# Nanobody variants against an endonuclease from Pseudostreptobacillus hongkongensis

The target endonuclease: MNEKCSRCSKIRNEVYDKNSRDKEAQVFYNSRDWKLTRKKVMSKYNYLDLYALKVLGKLVQADVVHHIVEFREDKSKALDVSNLIPLSHQSHNLIHALYDKSKQSKNETIQLLKKLLQM

The starting nanobody, numbered sequentially like the target: QVQLQESGGGLVQAGGSLRLSCAASGQTRSVDMMGWFRQAPGKEREFVALIVLNNGKTYYADSVQGRFTISRDNAETTVYLQMNSLKPEDTAVYYCAAGHRRPRDEGEPIVYWGQGTQVTVSS

A model of the two together, with the target as the first chain:
């Protein structure tokens, strides 16, 4: 049986697919449209980390603009301001941990982040 | 260097109202946001309300949403916190805070704090 060969081929295909998606994301995040949108979102919220402010009770400056529905999950929302929230690196790491915890935790976190934008 | 002076704290019965004021002086041109935090005995300081001075955008803690209103005067050196429908759990020292944005490669803003004013809500 060539299960090892089949598994090797599957692993190589998965690496190529991941590299292709990573390159697509890299092209997007280097794009002019993204850079302008990021600046617009940062200015709209005066560089405030909204999660730190509303959830953690701390005044923290944002470092990144996070996609609430992630780029790889829905590219049609990639420039949608209603899908974009400023966060510090520390808050961004906490949010990713919540996304990774469970499907339910991710859905709850998405709804929380959308609510923070409506403030 | 920014100095903050709070006023308006006191004792009030549950259901009552108070209005806090915070006057900023000194190098206030760099201040782009002002707000209120509070600390009850034995607890960590928590966010109450914030206003961004150049566009008037406001933010509130969920626990005070709909009861408290932050505002500013036209001179942009004084902010107010109108506190309505006060509850015993609102009892705390209220601190005025003023912050300004750092360059984009920095993590936290520079924040100035007042000395605090006591708010006590009796049942």
């Amino acid at each position: 049986m060539n299960e090892k060969c089949s598994r090797c081929s599957k692993i190589r295909n998965e690496v190529y697919d991941k590299n292709s998606r990573d390159k697509e994301a890299q092209v997007f995040y280097n794009s002019r449209d993204w850079k302008l949108t990021r600046k617009k979102v940062m200015s709209k919220y005066n560089y405030l980390d909204l999660y730190a402010l509303k959830v953690l009770g701390k005044l923290v400056q944002a470092d990144v603009v996070h996609h609430i529905v992630e780029f790889r999950e829905d590219k049609s929302k990639a420039l949608d301001v209603s899908n974009l929230i400023p966060l510090s690196h520390q808050s961004h790491n906490l949010i990713h941990a919540l996304y990774d915890k469970s499907k339910q935790s991710k859905n709850e976190t998405i709804q929380l982040l959308k609510k923070l934008l409506q403030m | 260097q920014v100095q903050l002076q709070e006023s308006g704290g006191g004792l009030v019965q549950a259901g009552g109202s108070l209005r806090l004021s915070c006057a900023a002086s000194g190098q206030t041109r760099s201040v782009d946001m002002m707000g209120w935090f509070r600390q009850a005995p034995g607890k960590e300081r928590e966010f109450v309300a914030l206003i961004v001075l150049n566009n008037g955008k406001t933010y509130y803690a969920d626990s005070v949403q709909g009861r408290f209103t932050i505002s500013r005067d036209n001179a942009e050196t004084t902010v107010y916190l109108q506190m309505n429908s006060l509850k015993p759990e609102d009892t705390a020292v209220y601190y005025c805070a003023a912050g300004h944005r750092r360059p984009r490669d920095e993590g936290e803003p520079i924040v100035y704090w007042g000395q605090g004013t006591q708010v006590t809500v009796s049942s």

All structures and binding effects described here are computed, and none has been measured.

## 1. L50V

How does the starting design respond to L50V in CDR2?

Predicted binding is much weaker, and the starting design remains the parent. The binder's Leu50 lies against three target leucines: Leu48 and Leu59 in loops, and Leu53 in a helix. Valine is also hydrophobic, but it is a carbon shorter and branches nearer the backbone, so it may not reach them all. The variant cannot be placed reliably, leaving its own contacts unknown.

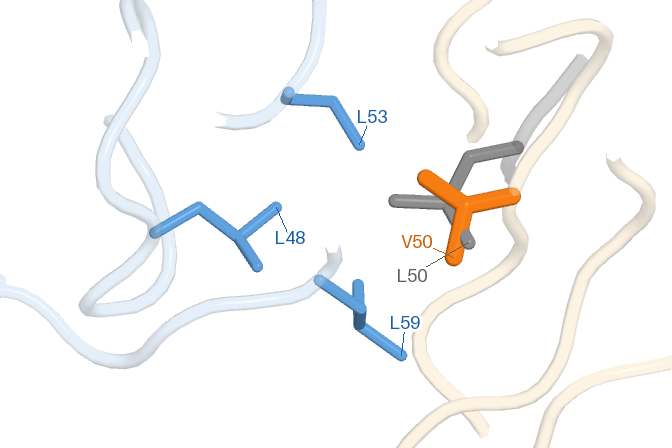
L50V beside target Leu48, Leu53 and Leu59, with the old side chain gray, the new one orange and target residues blue. Dashes in these pictures mark polar contacts in a single prediction; only those that persist from model to model count as bonds in the text.

## 2. Y59S/P103L

What follows from Y59S/P103L, in CDR2 and CDR3 respectively?

The pair is predicted to destabilize the complex greatly and is dropped. In the parent, Tyr59 covers target Leu48, Leu50 and Leu53, while the backbone of Pro103 hydrogen-bonds to target Gln61. Serine removes a broad ring from a hydrophobic surface, and leucine lifts proline's restraint on the loop. Either could matter, and no dependable binding geometry emerges to separate them.

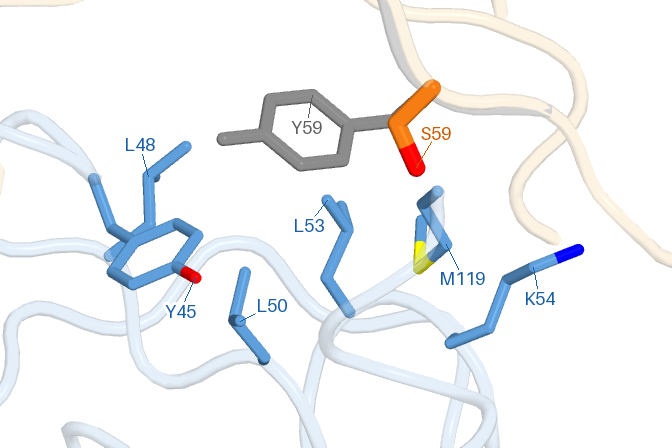
Y59S, overlaid on the parent's pose, near target Leu48, Leu50 and Leu53.

## 3. V52F/V111A

What is the effect of V52F/V111A, spanning CDR2 and CDR3?

Predicted affinity is lower, so the parent stays. Phe52 retains valine's contact with target Asn46 and also reaches target Leu48, but the binder's Leu50 loses its contact with that leucine. Ala111 gives up the contact valine made with target Leu59. Crowding at one site or a gap at the other could explain the decline.

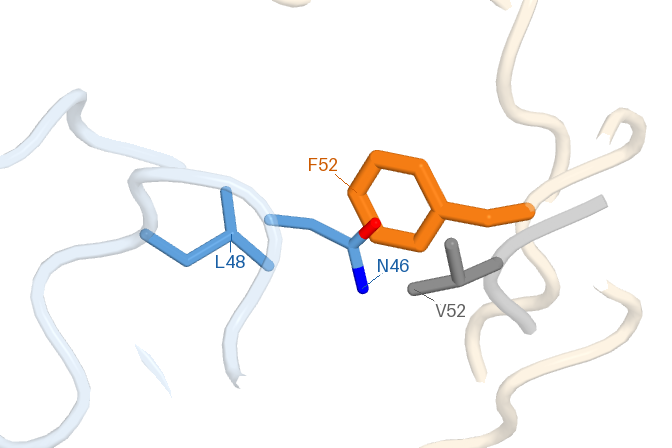
V52F beside target Asn46 and Leu48.

## 4. D32E/L50Q

How does D32E/L50Q, in CDR1 and CDR2, compare with the parent?

Predicted binding is far weaker, and neither replacement is kept. The binder's Asp32 only grazes target Asn46, and glutamate preserves its charge. Glutamine at position 50, however, would put a polar amide among target Leu48, Leu53 and Leu59, whose side chains offer no hydrogen bonds. That is the likelier cause, though the pairing and an uncertain pose leave it unproven.

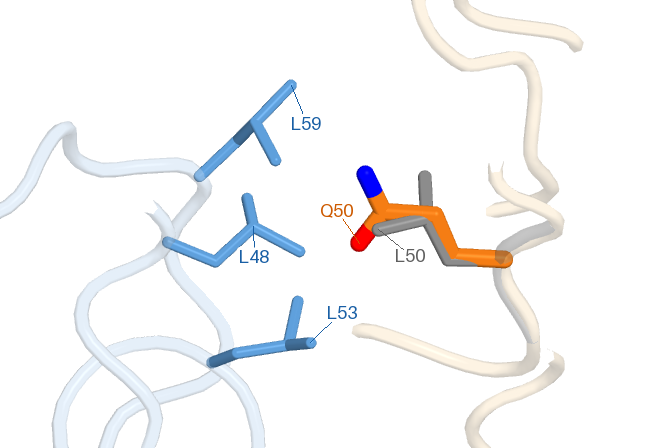
L50Q, overlaid on the parent's pose, with target Leu48, Leu53 and Leu59.

## 5. L50R/R102D

What does L50R/R102D do, changing CDR2 and CDR3 together?

It is predicted to destabilize the complex severely, and the parent is unchanged. Arginine would bring a charge into the target leucines around the binder's Leu50, where burial should be costly. The binder's Arg102 bonds to target Gln61 through its backbone, which aspartate could also do, although the charge reversal may have other effects. Without a credible pose, the two cannot be disentangled.

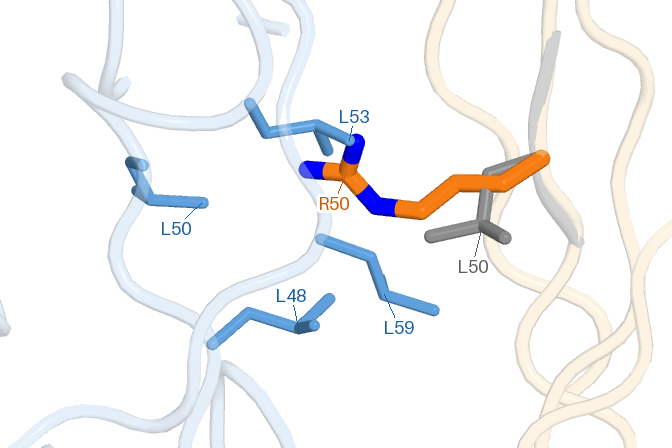
L50R, overlaid on the parent's pose, among target Leu48, Leu50, Leu53 and Leu59.

## 6. K57T/R101Y

How does the complex respond to K57T/R101Y, in CDR2 and CDR3?

Predicted affinity is higher, and this variant becomes the parent. Lys57 hydrogen-bonded to the backbone of target Met119, whereas Thr57 merely brushes target Asn46. Tyr101 keeps arginine's contact with target Tyr47, adds one with Gln61 and hydrogen-bonds to the backbone of Asn46.

Elsewhere, the binder's Asn55 and Tyr59 gain hydrogen bonds to target Asn46, and framework Phe37 meets target Lys58. The richer network around Asn46 plausibly helps, as might removing two positive charges facing a lysine-rich target. The credit belongs to the pair.

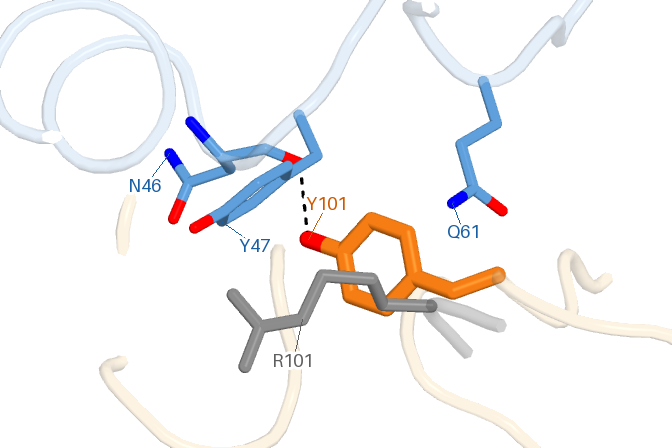
R101Y beside target Asn46, Tyr47 and Gln61.

## 7. T57L/V111I

What comes of T57L/V111I, in CDR2 and CDR3?

Predicted binding is weaker, so the K57T/R101Y parent stands. Leu57 trades threonine's light touch on target Asn46 for contact with Met119, and Ile111 meets target Leu59 as valine did. Other contacts shuffle: the binder's Met33 loses target Leu59, and Phe37 moves from target Gly57 and Lys58 to Leu59. With gains as well as losses, the contacts give no clear reason for the result.

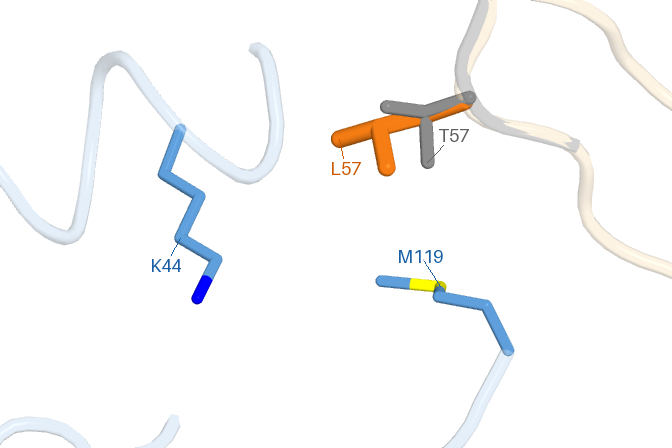
T57L near target Lys44 and Met119, with the parent overlaid on the variant's pose.

## 8. M33F

How does M33F in CDR1 affect the complex?

This replacement is predicted to destabilize it and is set aside. The binder's Met33 touches both target Leu48 and Leu59, but phenylalanine keeps only Leu59. The binder's Leu50 also loses Leu48, and Phe37 loses target Gly57 and Lys58. New backbone hydrogen bonds from CDR3 to target Gln61 apparently do not compensate. A flexible chain seems to fit this hydrophobic spot better than a rigid ring.

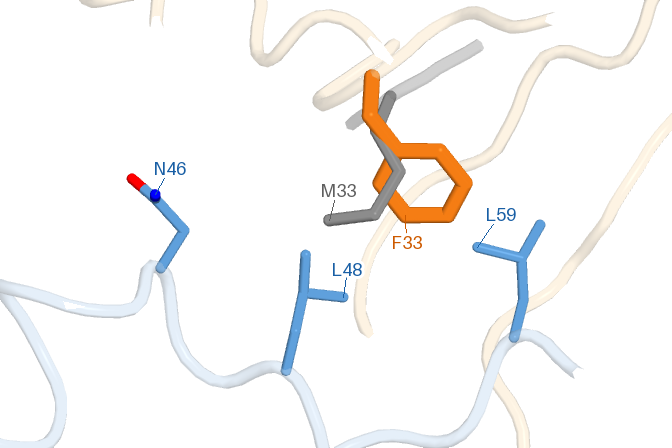
M33F beside target Asn46, Leu48 and Leu59.

## 9. L50Y/A98W

What happens with L50Y/A98W, in CDR2 and CDR3?

Predicted affinity is much lower, and the parent is retained. The binder's Leu50 already contacts target Leu48, Leu53 and Leu59, and Ala98 sits at the edge of that same Leu59. Two large rings could overfill the space. No trustworthy pose is found, so crowding remains an inference and cannot be assigned to either ring.

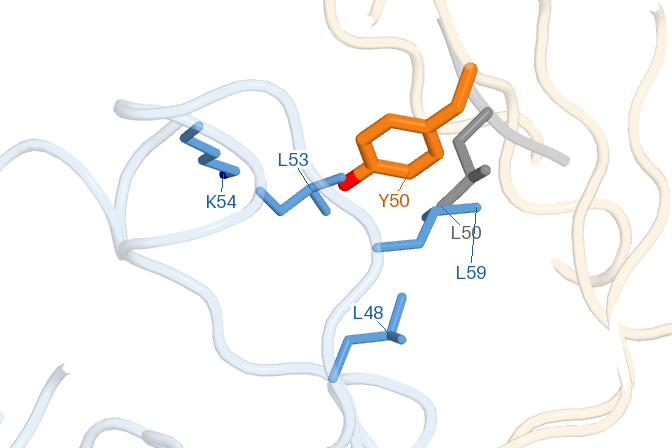
L50Y with target Leu48, Leu53, Lys54 and Leu59.

## 10. Y59R

How does Y59R in CDR2 fare?

Predicted binding is far weaker, leaving the parent in place. The binder's Tyr59 now hydrogen-bonds to target Asn46 and rests against target Leu48. Arginine can donate hydrogen bonds, but it substitutes a flexible, charged chain for the ring. The variant's placement is unreliable, yet this single replacement suggests that tyrosine's combination of hydrophobic surface and polar tip matters.

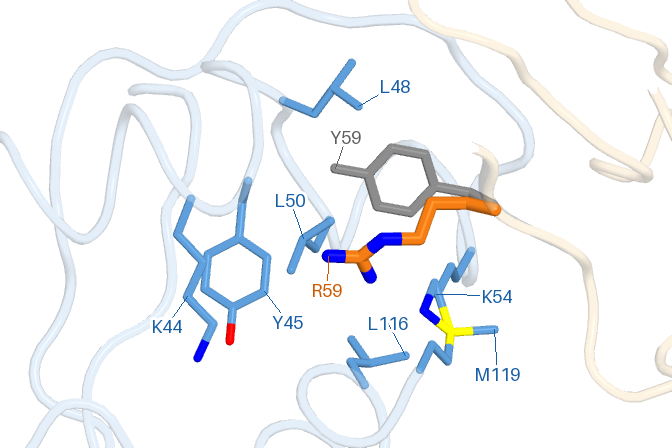
Y59R, overlaid on the parent's pose, near target residues including Tyr45, Leu48 and Met119.

## 11. L50F

What is the result of L50F in CDR2?

The replacement is predicted to destabilize the complex greatly and is not adopted. Phenylalanine offers hydrophobic surface to target Leu48, Leu53 and Leu59, as the binder's leucine does, yet no convincing pose results. Since the smaller valine also fared badly, the site appears to select for shape as well as hydrophobicity.

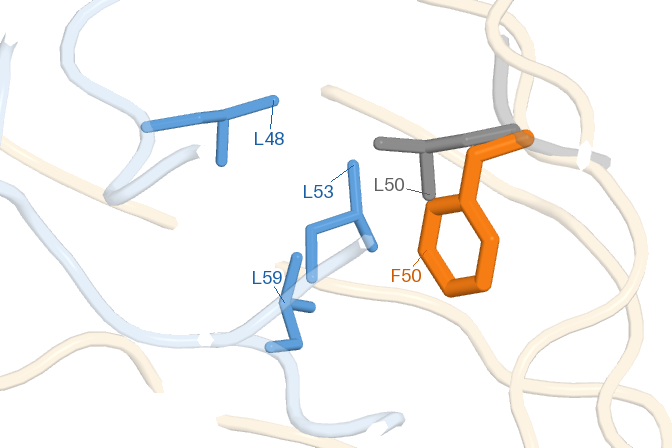
L50F facing target Leu48, Leu53 and Leu59.

## 12. G99N

What does G99N in CDR3 change?

Predicted affinity is lower, so the parent keeps its glycine. Asn99 makes fuller contact with target Leu59 than Gly99 did. Meanwhile, the binder's Met33 leaves Leu59 and gains contact with target Asn46, and Tyr101 loses its hydrogen bond to the Asn46 backbone. The polar amide may be displacing a better partner for the leucine.

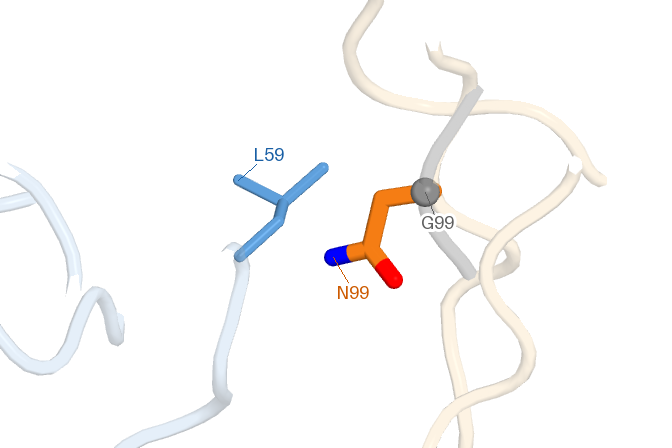
G99N next to target Leu59.

## 13. Y101G/V111I

How does Y101G/V111I, both in CDR3, compare with the parent?

Predicted binding is weaker, and the pair is discarded. Gly101 only skims target Asn46, Tyr47 and Gln61, losing tyrosine's hydrogen bond and close packing. Ile111 still contacts target Leu59, while the binder's Leu50 loses target Leu48. The missing side chain is a plausible cause, but V111I also appeared in variant 7 and may contribute.

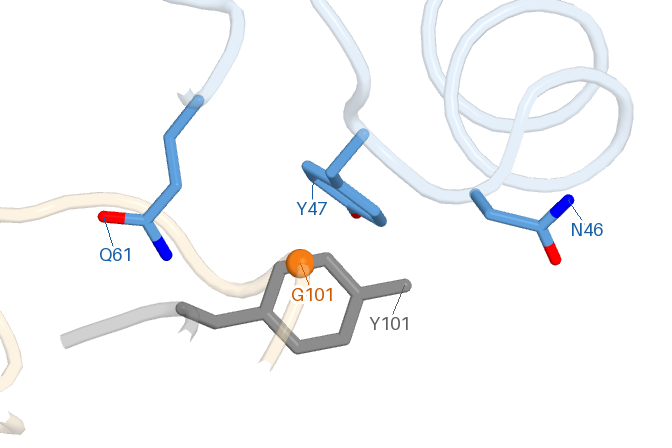
Y101G beside target Asn46, Tyr47 and Gln61.

## 14. P109M

What follows from P109M in CDR3?

It is predicted to stabilize the complex, and the variant becomes the parent. Pro109 has no consistent target contact in the K57T/R101Y design, whereas methionine reaches target Leu59 and Gln61. The binder's Arg102 also regains its backbone hydrogen bond to Gln61, though Tyr101 loses contact with target Tyr47. The long, pliable side chain probably fills unused space, and removing proline may let the loop settle differently.

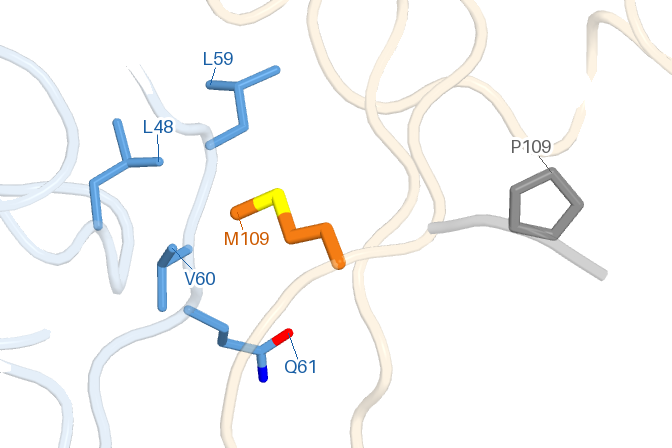
P109M near target Leu48, Leu59, Val60 and Gln61, with the parent overlaid on the variant's pose.

## 15. T58Y/E106K

What is the effect of T58Y/E106K, in CDR2 and CDR3?

Predicted affinity is essentially unchanged, and the K57T/R101Y/P109M parent stays. The binder's Tyr58 only grazes target Met119, as threonine did. Glu106 had no lasting contact, and Lys106 comes just within reach of target Asp63, with no evident salt bridge. Both positions seem too peripheral for these changes to count.

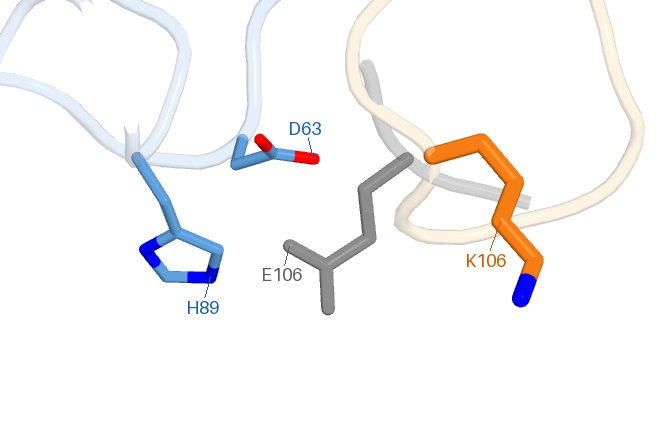
E106K near target Asp63 and His89.

## 16. T57Q/Y101L

How does the parent respond to T57Q/Y101L, in CDR2 and CDR3?

Predicted binding is stronger, making this variant the parent. Thr57 only brushed target Asn46 and Met119, but the longer Gln57 hydrogen-bonds to Asn46 and to the backbone of target Lys44. Leu101 keeps contact with target Gln61 while giving up tyrosine's packing and hydrogen bond at Asn46. The binder's Leu50 also loses target Leu53.

Glutamine's amide, able to donate and accept hydrogen bonds, plausibly outweighs these losses, though neither replacement is tested alone. The hydrogen bond from position 101 is evidently dispensable in this combination.

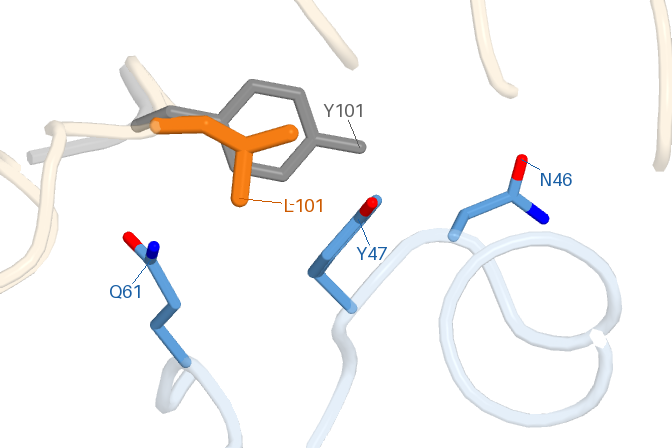
Y101L beside target Asn46, Tyr47 and Gln61.

## 17. L50H

What comes of L50H in CDR2?

Predicted affinity is far lower, and the parent carrying Gln57, Leu101 and Met109 remains. The binder's Leu50 still contacts target Leu48 and Leu59. Histidine is flat and polar, so it probably matches neither their shape nor their chemistry, although the variant's position is too uncertain to show this directly.

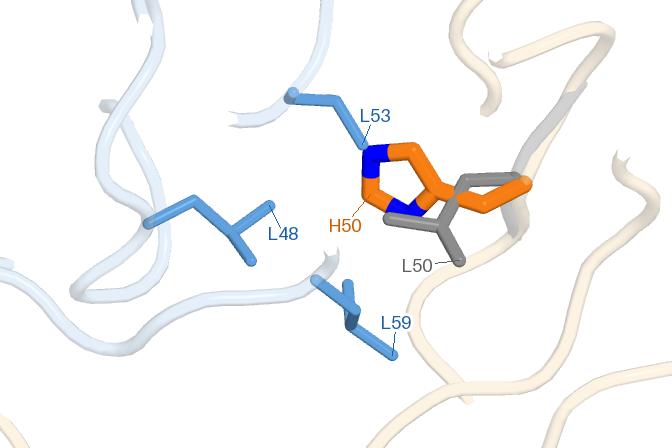
L50H, overlaid on the parent's pose, with target Leu48, Leu53 and Leu59.

## 18. L50I/Y59R

How does L50I/Y59R, both in CDR2, fare?

The pair is predicted to destabilize the complex severely, with no reliable pose, and is dropped. Isoleucine moves the branch of a side chain that meets target Leu48 and Leu59. Arginine removes a tyrosine that now hydrogen-bonds to target Asn46 and the Tyr45 backbone while touching Leu48 and Met119. Y59R alone was very damaging in variant 10, so this result says little about isoleucine.

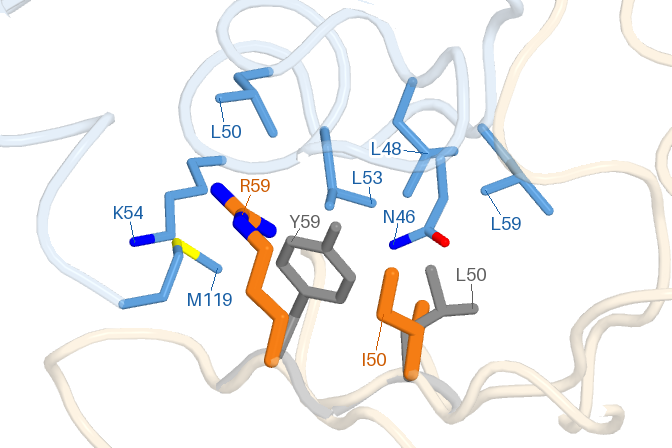
L50I/Y59R, overlaid on the parent's pose, near target residues including Asn46, Leu48, Leu53 and Leu59.

## What the target favors

The best design is variant 16, which differs from the start by K57Q/R101L/P109M. Its predicted binding is much stronger, and its interface is modelled with confidence.

Its sequence: QVQLQESGGGLVQAGGSLRLSCAASGQTRSVDMMGWFRQAPGKEREFVALIVLNNGQTYYADSVQGRFTISRDNAETTVYLQMNSLKPEDTAVYYCAAGHLRPRDEGEMIVYWGQGTQVTVSS

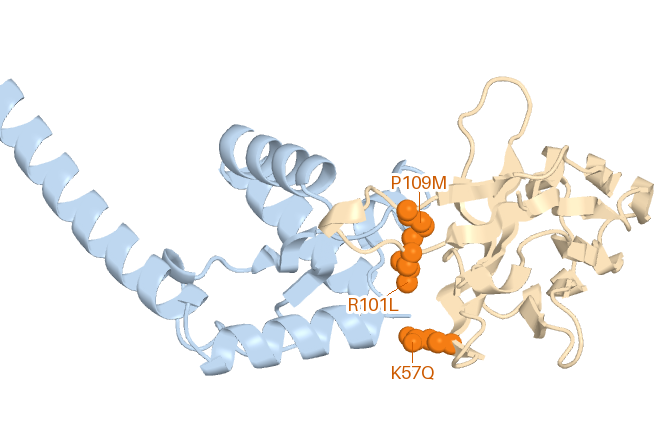
The final complex, with the target pale blue, the binder pale orange and the changed side chains as orange spheres.

The predictions favor closely fitted hydrophobic side chains over target Leu48 and Leu59. On the binder, these are Leu50, a flexible Met33, Val111 and the added Met109. Framework Phe37 and Phe47 extend the cover to target Leu53.

Around target Asn46, the predictions favor neutral hydrogen-bonding groups: Asn55, Gln57 and Tyr59, whose ring also covers Leu48. Target Gln61 is served by the binder's Leu101, Met109 and the backbone of Arg102.

The clearest things to avoid are replacing the binder's Leu50 or Tyr59, since every variant that does so has much lower predicted affinity. A ring at position 33 and asparagine in place of Gly99 are also disfavored. In these models, an added contact is of little use when it comes at the expense of the existing fit over the target's leucines.